The surface that this antibody Fv covers on the fimbrial chaperone protein of Glaesserella parasuis is made of strands and their neighbouring loops. It offers a tyrosine, a tryptophan and several phenylalanines for side chains to lie against, with glutamines and acidic residues among them as hydrogen-bond partners.

The target sequence is: MQWLKTAKGVVVDNQTPYFITYQSVKLGNAYLPNSEMVAPFSSKTLILKGKVSGSRVNWEAINDFGGTEKGEAVLR

The starting design is: VH: QVQLQQWGAGLLKPSETLSLTCAVYGGSFSGYVWSWIRQPPGKGLEWIGEILSSGTTFYNPSLKSRVTMSVDTSKNQFSLKVSSVTAADTAVYFCARHKILSLTMAVWGKGTTVTVSS VL: QSVLTQPPSASGTPGQRVSISCSGSSSNIGSLSVWWYQQLPGTAPKLLIFDNDKRPSGVPDRFSGSKSGTSASLAISGLRSEDEADYYCAAPDRSLGMYVFGTGTKVTVL

Predicted starting complex, target first:
């Protein structure tokens, strides 16, 4: 997964062959208002609500058993 | 500390079915992708395929017709079968895992040597 | 034959810098990340570099990864006798729908 900061949020590049559903994406005080699915080997622009600031994104994604995987990434 | 332990038949005759098992100790089974990789003597690594904890599989197209993978979540185990083996299937077989969001194989089994007699 | 091509061997004396290339295509290295694995004789592969240039905890900083275009490179600075091993690049390939290992490079310390 690779992440790029934009004026209104982030672009996530799904570098896996799997469908990934993000339940939470946070960058400073900006946050993802609704869950978003990213198709295999695809990029998606995620529009965040709030002021976009900082360089670390915190994310939560759904795994294949309905559980949540959490992580942190540094923007490109 | 997560460890992968692997076992299975080490000596086969041509046309038999190779069957290997890998078990997870000291960590979670769910939320990972479970892979099989092989290495013929003196040769490089070949990705065979992977299975998600859900049972979804991805196979190397060159092996797909002969390969079956399965999971047993109650035992924290996943398995590889290769049908109709020949001498070309002689290799060390490794299990490994990665997270669904990263193709990083950070944890590997120690390998199982499989020999197919000529 | 793998779609990720490496030189079959590389060598150096202790203290030298050795670089290993990994040549791919737009369906893999050109648009996707690269991993590197070290395999000491008689052992399983060990993760050395992930996400092009990141080192896991416990991997010395004399190992570095980079990529440009459709090629990647692993550099070993300050070569040591314990670095004598096989090295594999790896990447997903969107055309093949699979994870691919490179052809491998044997590093010899002279």
């Amino acid at each position: 997964m690779q992440w790029l900061k934009t004026a209104k949020g982030v672009v996530v590049d799904n570098q896996t062959p799997y469908f990934i559903t993000y339940q939470s994406v946070k960058l400073g005080n900006a946050y993802l208002p609704n869950s978003e699915m990213v198709a295999p080997f695809s990029s998606k622009t995620l529009i965040l609500k709030g002021k976009v600031s900082g360089s670390r994104v915190n994310w939560e994604a759904i795994n294949d058993f309905g559980g949540t995987e959490k992580g942190e990434a540094v923007l490109r | 500390q997560v460890q992968l332990q692997q076992w299975g038949a080490g000596l086969l005759k041509p046309s038999e079915t190779l069957s290997l098992t890998c078990a997870v100790y000291g960590g979670s089974f769910s939320g990972y992708v479970w892979s099989w990789i092989r290495q013929p003597p003196g040769k490089g690594l070949e990705w065979i395929g992977e299975i998600l904890s859900s049972g979804t599989t991805f196979y190397n197209p060159s092996l797909k017709s002969r390969v079956t993978m399965s999971v047993d979540t109650s035992k924290n185990q996943f398995s590889l079968k290769v049908s109709s083996v020949t001498a070309a299937d002689t290799a060390v077989y490794f299990c490994a895992r990665h997270k669904i969001l990263s193709l990083t194989m950070a944890v590997w089994g120690k390998g199982t040597t499989v020999t197919v007699s000529s | 034959q793998s779609v990720l091509t490496q030189p079959p061997s590389a060598s150096g004396t202790p203290g030298q810098r050795v670089s290993i290339s990994c040549s791919g295509s737009s369906s893999n290295i050109g648009s996707l990340s690269v991993w590197w694995y070290q395999q000491l004789p008689g052992t399983a592969p060990k993760l050395l570099i992930f996400d092009n240039d990141k080192r896991p905890s416990g991997v010395p900083d004399r190992f570095s990864g980079s990529k440009s275009g459709t090629s990647a490179s692993l550099a070993i600075s300050g070569l040591r006798s314990e670095d004598e091993a096989d090295y594999y690049c790896a990447a997903p390939d969107r055309s093949l729908g699979m994870y691919v290992f490179g052809t491998g490079t044997k590093v010899t310390v002279l």

All structures and outcomes described here are computational predictions, and none comes from an assay. Residues are numbered sequentially along each chain, without an antibody numbering scheme.

At the start, heavy-chain Val33, Leu52, Phe58, His98 and Ile100 surround target Tyr18, to which heavy-chain Glu50 forms a hydrogen bond. Heavy-chain Ser53 and Ser54 meet target Phe65 and Asp64, and heavy-chain Leu101 lies across target Ile20, Trp59 and Glu69. The light chain covers target Gln2, Gln15 and Phe41. Each round makes swaps in the working design, the best so far, and is judged against it.

## Round 1: heavy-chain 33 and 100

Swapping heavy-chain valine 33 to leucine and isoleucine 100 to tyrosine sends computed binding sharply down. Both original residues rest against target Tyr18, and the variant cannot be placed on the target with confidence. Two enlargements beside one ring may crowd it, and neither is kept.

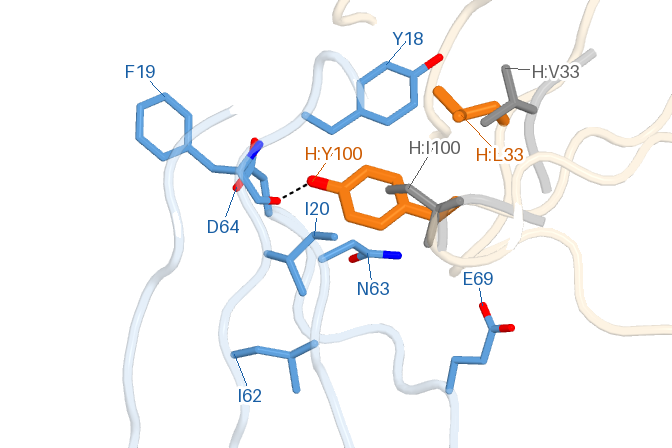
Heavy-chain valine 33 to leucine and isoleucine 100 to tyrosine near target Tyr18, Ile20 and Asp64, with old side chains gray, new ones orange and target residues blue. Each close-up shows one of several predicted models, with close polar atoms joined by dashes; the discussion ignores those that don't recur across predictions.

## Round 2: heavy-chain 103, light-chain 94

Heavy-chain leucine 103 to asparagine, with light-chain arginine 94 to tryptophan, is predicted to be very harmful. The leucine grazes target Gln15, Pro17 and Tyr18, while the arginine lies against target Phe41 and hydrogen-bonds to its backbone. No reliable complex emerges to show how the polar amide or bulky indole fits, and the pair is dropped.

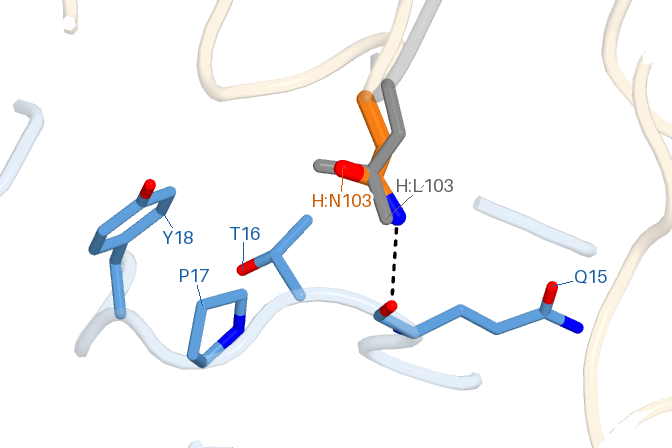
Heavy-chain leucine 103 to asparagine beside target Gln15, Thr16, Pro17 and Tyr18.

## Round 3: heavy-chain 104 and 106

With heavy-chain threonine 104 to glycine and alanine 106 to proline, computed binding goes down. Neither position holds the target steadily before or after, and a new contact between heavy-chain Leu101 and target Met1 does not explain the loss. Glycine loosens a backbone and proline restricts it, so the shape of CDR-H3 may suffer. The starting design stays.

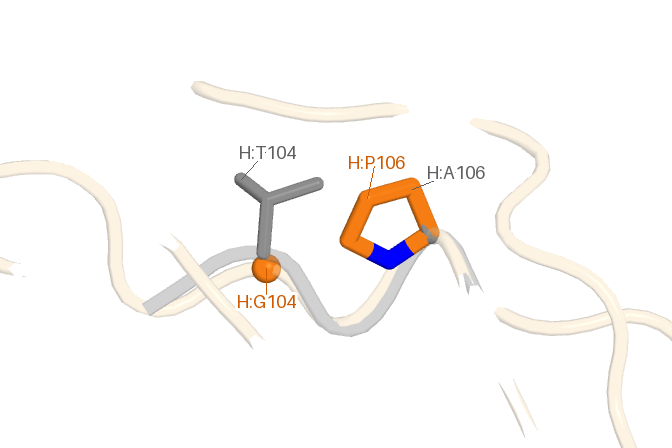
Heavy-chain threonine 104 to glycine and alanine 106 to proline, with no target residue near enough to draw.

## Round 4: heavy-chain 31, light-chain 94

Heavy-chain glycine 31 to alanine and light-chain arginine 94 to threonine are together predicted to be harmless, though without benefit, and are not adopted. The alanine, like the glycine, only brushes target Glu69. The threonine stays against target Phe41 but loses the hydrogen bond to its backbone, which suggests that this bond is dispensable.

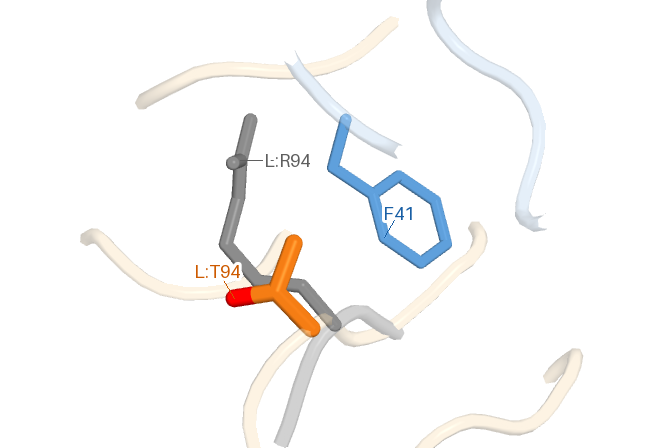
Light-chain arginine 94 to threonine beside target Phe41.

## Round 5: heavy-chain 100 and 101

When the swaps are heavy-chain isoleucine 100 to methionine and leucine 101 to asparagine, computed binding goes up. The methionine keeps target Tyr18 and also reaches Ile20. The asparagine retains target Trp59 but gives up Ile20 and Glu69, and heavy-chain Leu103 settles against target Thr16. A flexible, unbranched methionine may bridge this hydrophobic patch better, although either swap could supply the gain. Both enter the working design.

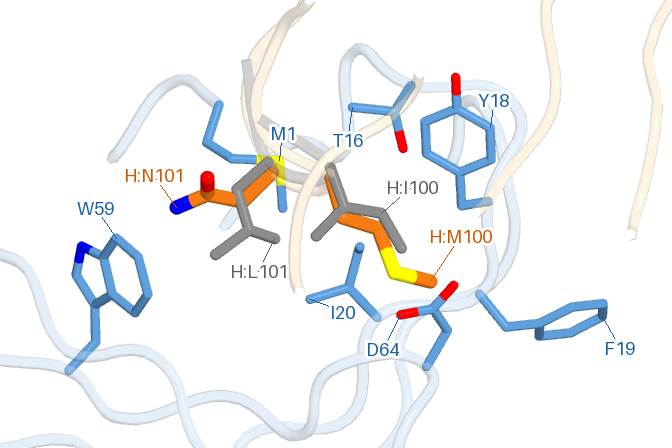
Heavy-chain isoleucine 100 to methionine and leucine 101 to asparagine among target Tyr18, Ile20 and Trp59.

## Round 6: heavy-chain 52 and 101

Changing heavy-chain leucine 52 to arginine and asparagine 101 to glycine is predicted to be strongly harmful. The leucine sits against target Tyr18 and Asp64, and the asparagine against target Trp59. With the variant's placement uncertain, a charge beside Tyr18 and a missing side chain over Trp59 remain only possible causes. Both swaps are discarded.

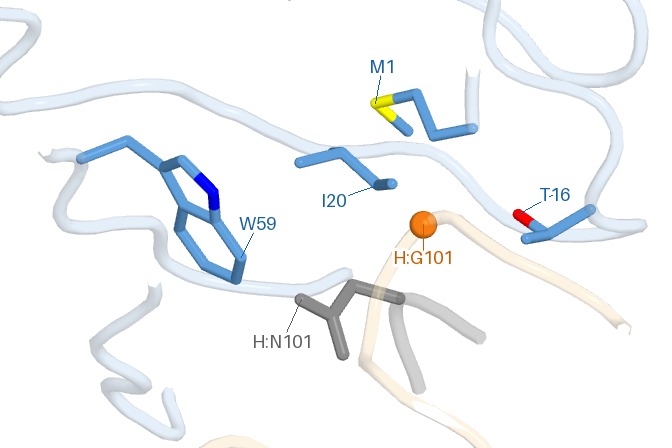
Heavy-chain asparagine 101 to glycine near target Ile20 and Trp59.

## Round 7: heavy-chain 101, light-chain 94

After heavy-chain asparagine 101 to isoleucine and light-chain arginine 94 to methionine, computed binding goes far down. The isoleucine spreads from target Trp59 onto Met1, Ile20, Ala61 and Glu69, and its backbone bonds to Glu69. The methionine keeps target Phe41 without the hydrogen bond. Meanwhile heavy-chain Ser30 and Ser53 leave target Phe65, and heavy-chain Leu52 shifts there from target Asp64. Added local packing may therefore disturb the fit elsewhere, and neither swap is kept.

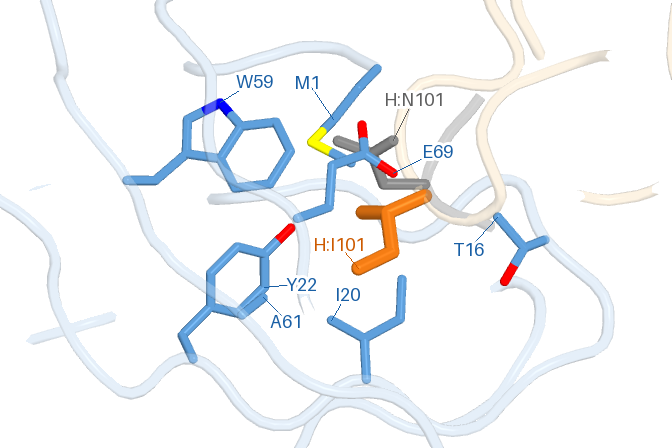
Heavy-chain asparagine 101 to isoleucine among target Met1, Ile20, Trp59, Ala61 and Glu69.

## Round 8: heavy-chain 100, light-chain 92

Heavy-chain methionine 100 to tyrosine, paired with light-chain proline 92 to isoleucine, is predicted to be very harmful and is set aside. The tyrosine keeps target Tyr18 and Ile20, adds Asn63 and Asp64, and hydrogen-bonds to the Phe19 backbone. The isoleucine meets target Phe41 as the proline does. These contacts do not explain the loss; strain from the large ring or a looser CDR-L3 might.

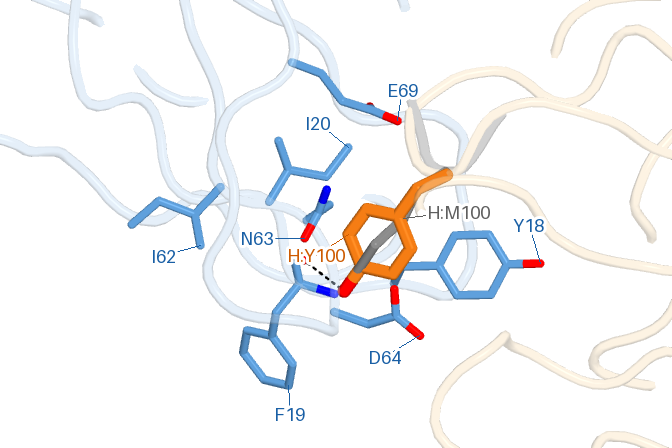
Heavy-chain methionine 100 to tyrosine near target Tyr18, Phe19, Ile20, Asn63 and Asp64.

## Round 9: heavy-chain 53 and 101

Swapping heavy-chain serine 53 to aspartate and asparagine 101 to phenylalanine takes computed binding steeply down. The ring extends beyond target Trp59 to Ile20, Ala61, Asn63 and Glu69. However, heavy-chain positions 53 and 54 lose their backbone hydrogen bonds to target Asp64, and heavy-chain Leu52 leaves target Tyr18. Repulsion between the two aspartates is plausible, as is displacement by the ring. The working design is unchanged.

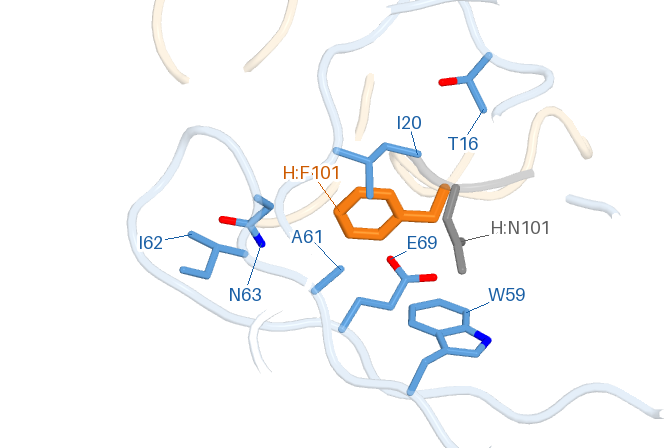
Heavy-chain asparagine 101 to phenylalanine among target Ile20, Trp59, Ala61, Asn63 and Glu69.

## Round 10: heavy-chain 100, light-chain 33

Returning heavy-chain methionine 100 to isoleucine while changing light-chain serine 33 to asparagine is predicted to be harmful. The isoleucine holds target Tyr18 but loses Ile20. The asparagine trades a side-chain hydrogen bond to target Gln15 for packing against Gln2 and Gln15. The shorter reach of isoleucine may be the cost, and the pair is rejected.

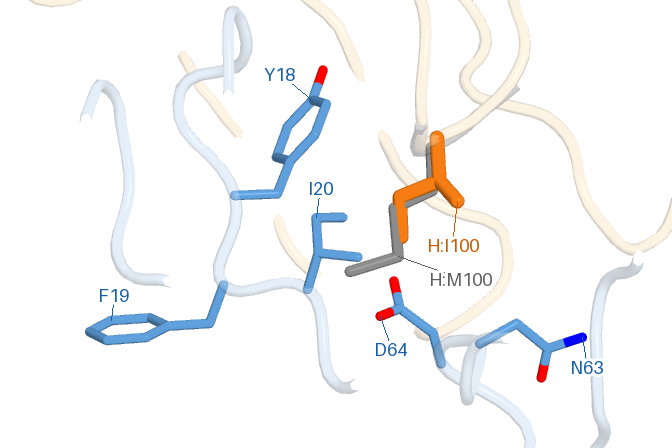
Heavy-chain methionine 100 to isoleucine beside target Tyr18 and Ile20.

## Round 11: heavy-chain 31 and 103

With heavy-chain glycine 31 to threonine and leucine 103 to isoleucine, computed binding goes down markedly. The glycine skims target Asn63 and Glu69, and the leucine rests on target Thr16. Both replacements branch close to the backbone, which these loops may accommodate poorly, but there is no trustworthy model of the complex to confirm it. Neither is retained.

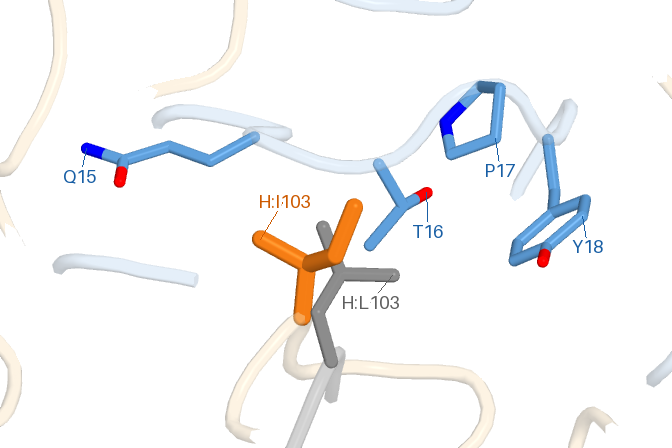
Heavy-chain leucine 103 to isoleucine beside target Gln15, Thr16, Pro17 and Tyr18.

## Round 12: light-chain 33 and 94

Light-chain serine 33 to proline and arginine 94 to glutamate are jointly predicted to be severely harmful and are dropped. The variant finds no dependable position on the target. Proline lacks the hydroxyl with which the serine bonds to target Gln2 and Gln15, and it has no backbone NH, while glutamate reverses the charge beside target Phe41. Either could be responsible.

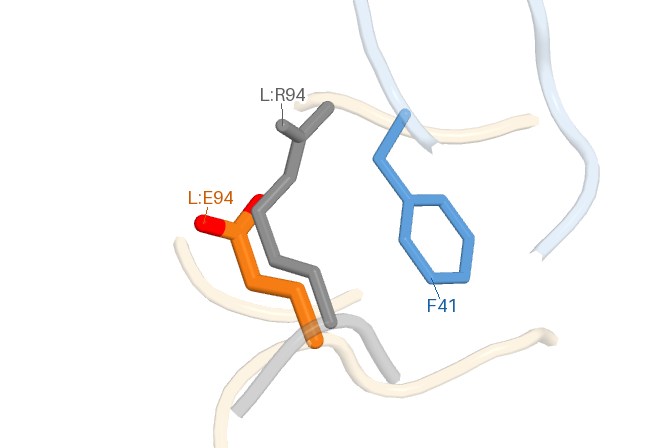
Light-chain arginine 94 to glutamate beside target Phe41, with the variant laid onto the earlier design's pose.

## Round 13: heavy-chain 50 and 54

Heavy-chain glutamate 50 to methionine and serine 54 to arginine leave computed binding about level. The methionine touches target Pro17 in place of the hydrogen bond to Tyr18. The arginine leaves target Asp64 to lie on Phe65 and bond to its backbone. Heavy-chain Val33 and His98 lose target Tyr18, while heavy-chain Met100 and Asn101 gain hydrogen bonds to target Tyr18 and Tyr22, respectively. Gains and losses appear to cancel, and the working design stands.

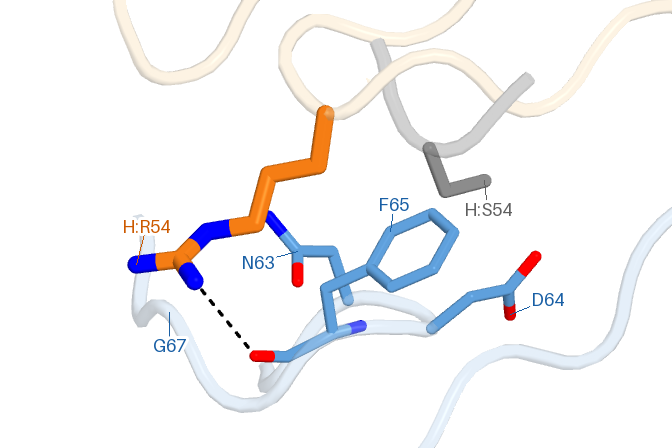
Heavy-chain serine 54 to arginine near target Asp64 and Phe65.

## Round 14: heavy-chain 30 and 98

On swapping heavy-chain serine 30 to arginine and histidine 98 to tyrosine, computed binding goes down. The arginine keeps target Phe65, and the tyrosine adds a hydrogen bond to its contact with target Tyr18. Heavy-chain Asn101 also bonds to target Tyr22, but heavy-chain Leu52 loses target Tyr18, so the larger ring may unsettle that pocket. Neither swap goes forward.

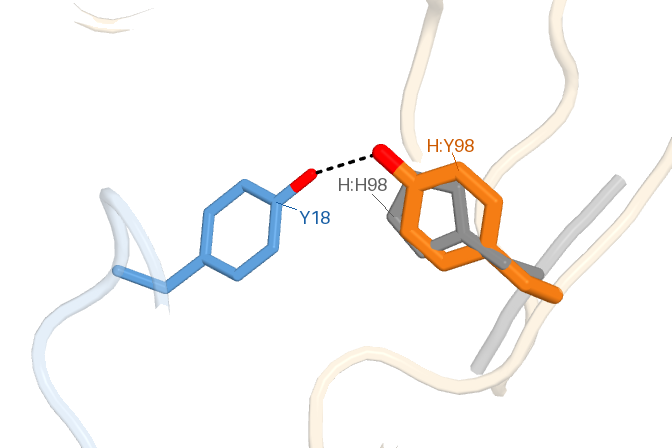
Heavy-chain histidine 98 to tyrosine beside target Tyr18.

## Round 15: heavy-chain 54, light-chain 33

Heavy-chain serine 54 to histidine, together with light-chain serine 33 to asparagine, is predicted to be helpful, and both join the working design. The histidine only grazes target Phe65, and both it and heavy-chain Leu52 lose target Asp64. The asparagine again lies against target Gln2 and Gln15, bonding to the first through its side chain and the second through its backbone. That closer fit among amides is the likelier benefit, which would implicate the isoleucine in round 10, although neither round isolates a swap.

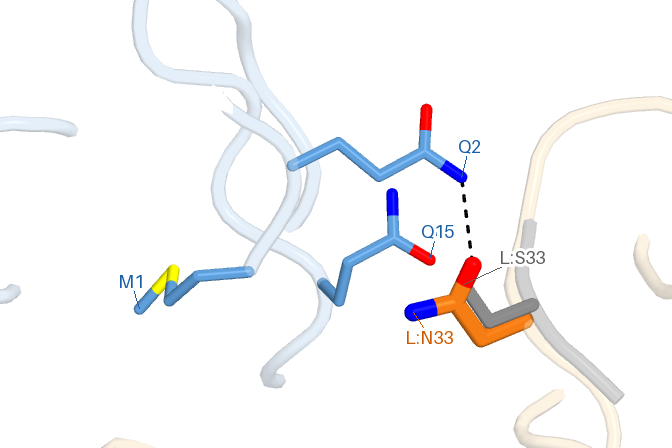
Light-chain serine 33 to asparagine near target Met1, Gln2 and Gln15.

## Round 16: position 32 in both chains

With heavy-chain tyrosine 32 to methionine and light-chain leucine 32 to phenylalanine, computed binding goes sharply down. The heavy-chain position has no lasting target contact in either form, and the phenylalanine meets target Gln15 and Phe41 as the leucine does. Light-chain Asn33 gains a hydrogen bond to target Gln15, while heavy-chain Leu103 loses target Pro17. Such small shifts explain little; the tyrosine may support the antibody's own loops. Both swaps are discarded.

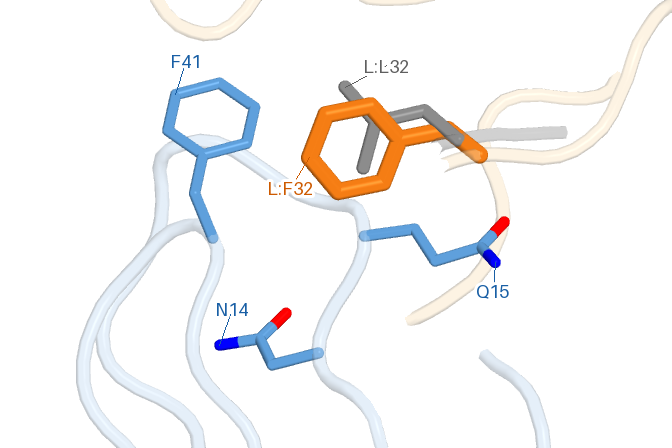
Light-chain leucine 32 to phenylalanine near target Asn14, Gln15 and Phe41.

## Round 17: heavy-chain 54, light-chain 94

After heavy-chain histidine 54 to methionine and light-chain arginine 94 to lysine, computed binding goes up. The methionine lies against target Asp64 and Phe65 and restores the backbone hydrogen bond to Asp64. The lysine stays on target Phe41 without bonding to its backbone. A pliable, nonpolar chain beside Phe65 plausibly helps, though the lysine may contribute too. Both are carried forward.

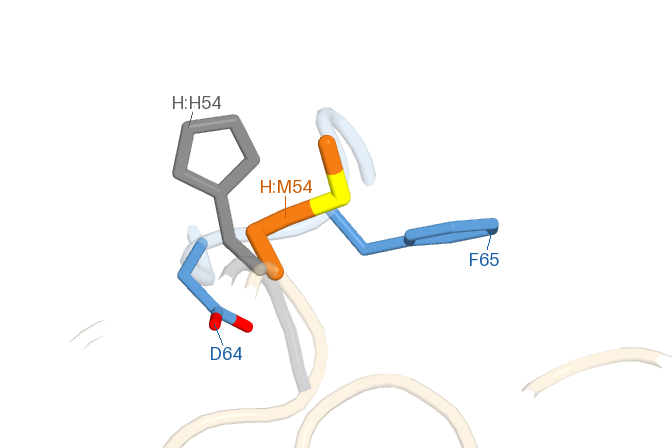
Heavy-chain histidine 54 to methionine beside target Asp64 and Phe65.

## Round 18: light-chain 32 and 94

Light-chain leucine 32 to phenylalanine and lysine 94 to arginine are predicted to be harmful together and are not kept. Both positions retain their partners. Despite added contacts from heavy-chain Phe58 and light-chain Asn33, light-chain Pro92 loses target Phe41, and heavy-chain Leu103 loses target Pro17 and Tyr18. Leu103 also slips in round 16, hinting that the phenylalanine shifts the surrounding interface.

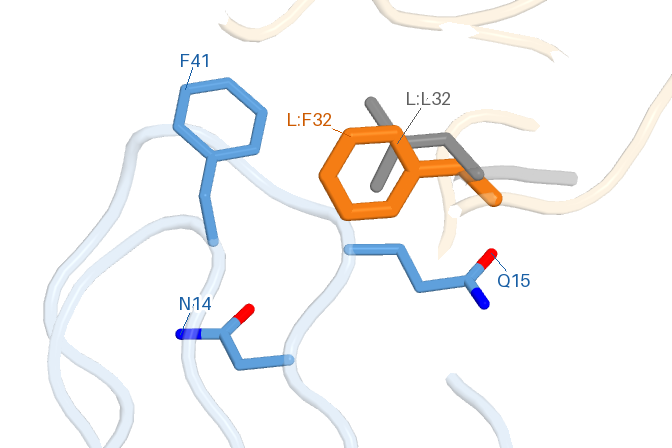
Light-chain leucine 32 to phenylalanine among target Asn14, Gln15 and Phe41.

## What the predictions favor

The best design overall comes from round 17: VH: QVQLQQWGAGLLKPSETLSLTCAVYGGSFSGYVWSWIRQPPGKGLEWIGEILSMGTTFYNPSLKSRVTMSVDTSKNQFSLKVSSVTAADTAVYFCARHKMNSLTMAVWGKGTTVTVSS VL: QSVLTQPPSASGTPGQRVSISCSGSSSNIGSLNVWWYQQLPGTAPKLLIFDNDKRPSGVPDRFSGSKSGTSASLAISGLRSEDEADYYCAAPDKSLGMYVFGTGTKVTVL

Its computed binding is far above that of the start, and its interface is predicted with confidence. The swaps it retains give heavy-chain Met54, Met100 and Asn101 and light-chain Asn33 and Lys94.

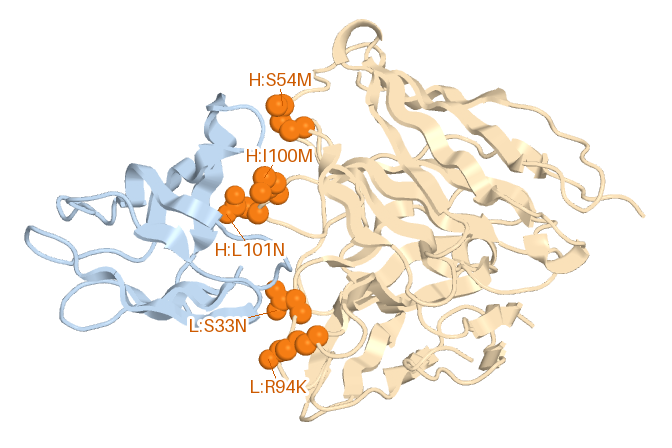
The whole final complex, with the target pale blue, the binder pale orange and side chains that differ from the start as orange spheres.

The predictions favor a snug pocket around target Tyr18, lined by heavy-chain Val33, Leu52, Phe58, His98 and Leu103, with a hydrogen bond from heavy-chain Glu50. They favor flexible, nonpolar methionine at heavy-chain 100, spanning target Tyr18 and Ile20, and at heavy-chain 54, against target Asp64 and Phe65, with the CDR-H2 backbone bonding to Asp64.

Small amides suit two other sites. In the final model, heavy-chain Asn101 lies on target Trp59 and bonds to Tyr22 and, through its backbone, Glu69, while light-chain Asn33 engages target Gln2 and Gln15. Target Phe41 is covered by light-chain Leu32, Pro92 and Lys94, and seems to need aliphatic packing more than a hydrogen bond.

Because the swaps come in pairs, cautions about single residues are inferences. The predictions disfavor designs with tyrosine at heavy-chain 98 or 100, glycine, isoleucine or phenylalanine at heavy-chain 101, replacements for heavy-chain Leu103, aspartate at heavy-chain 53, phenylalanine at light-chain 32, or new prolines in the loops. Above all, they favor side chains that fit without displacing their neighbours, since extra contacts from a larger or more hydrophobic residue often accompany lower computed binding.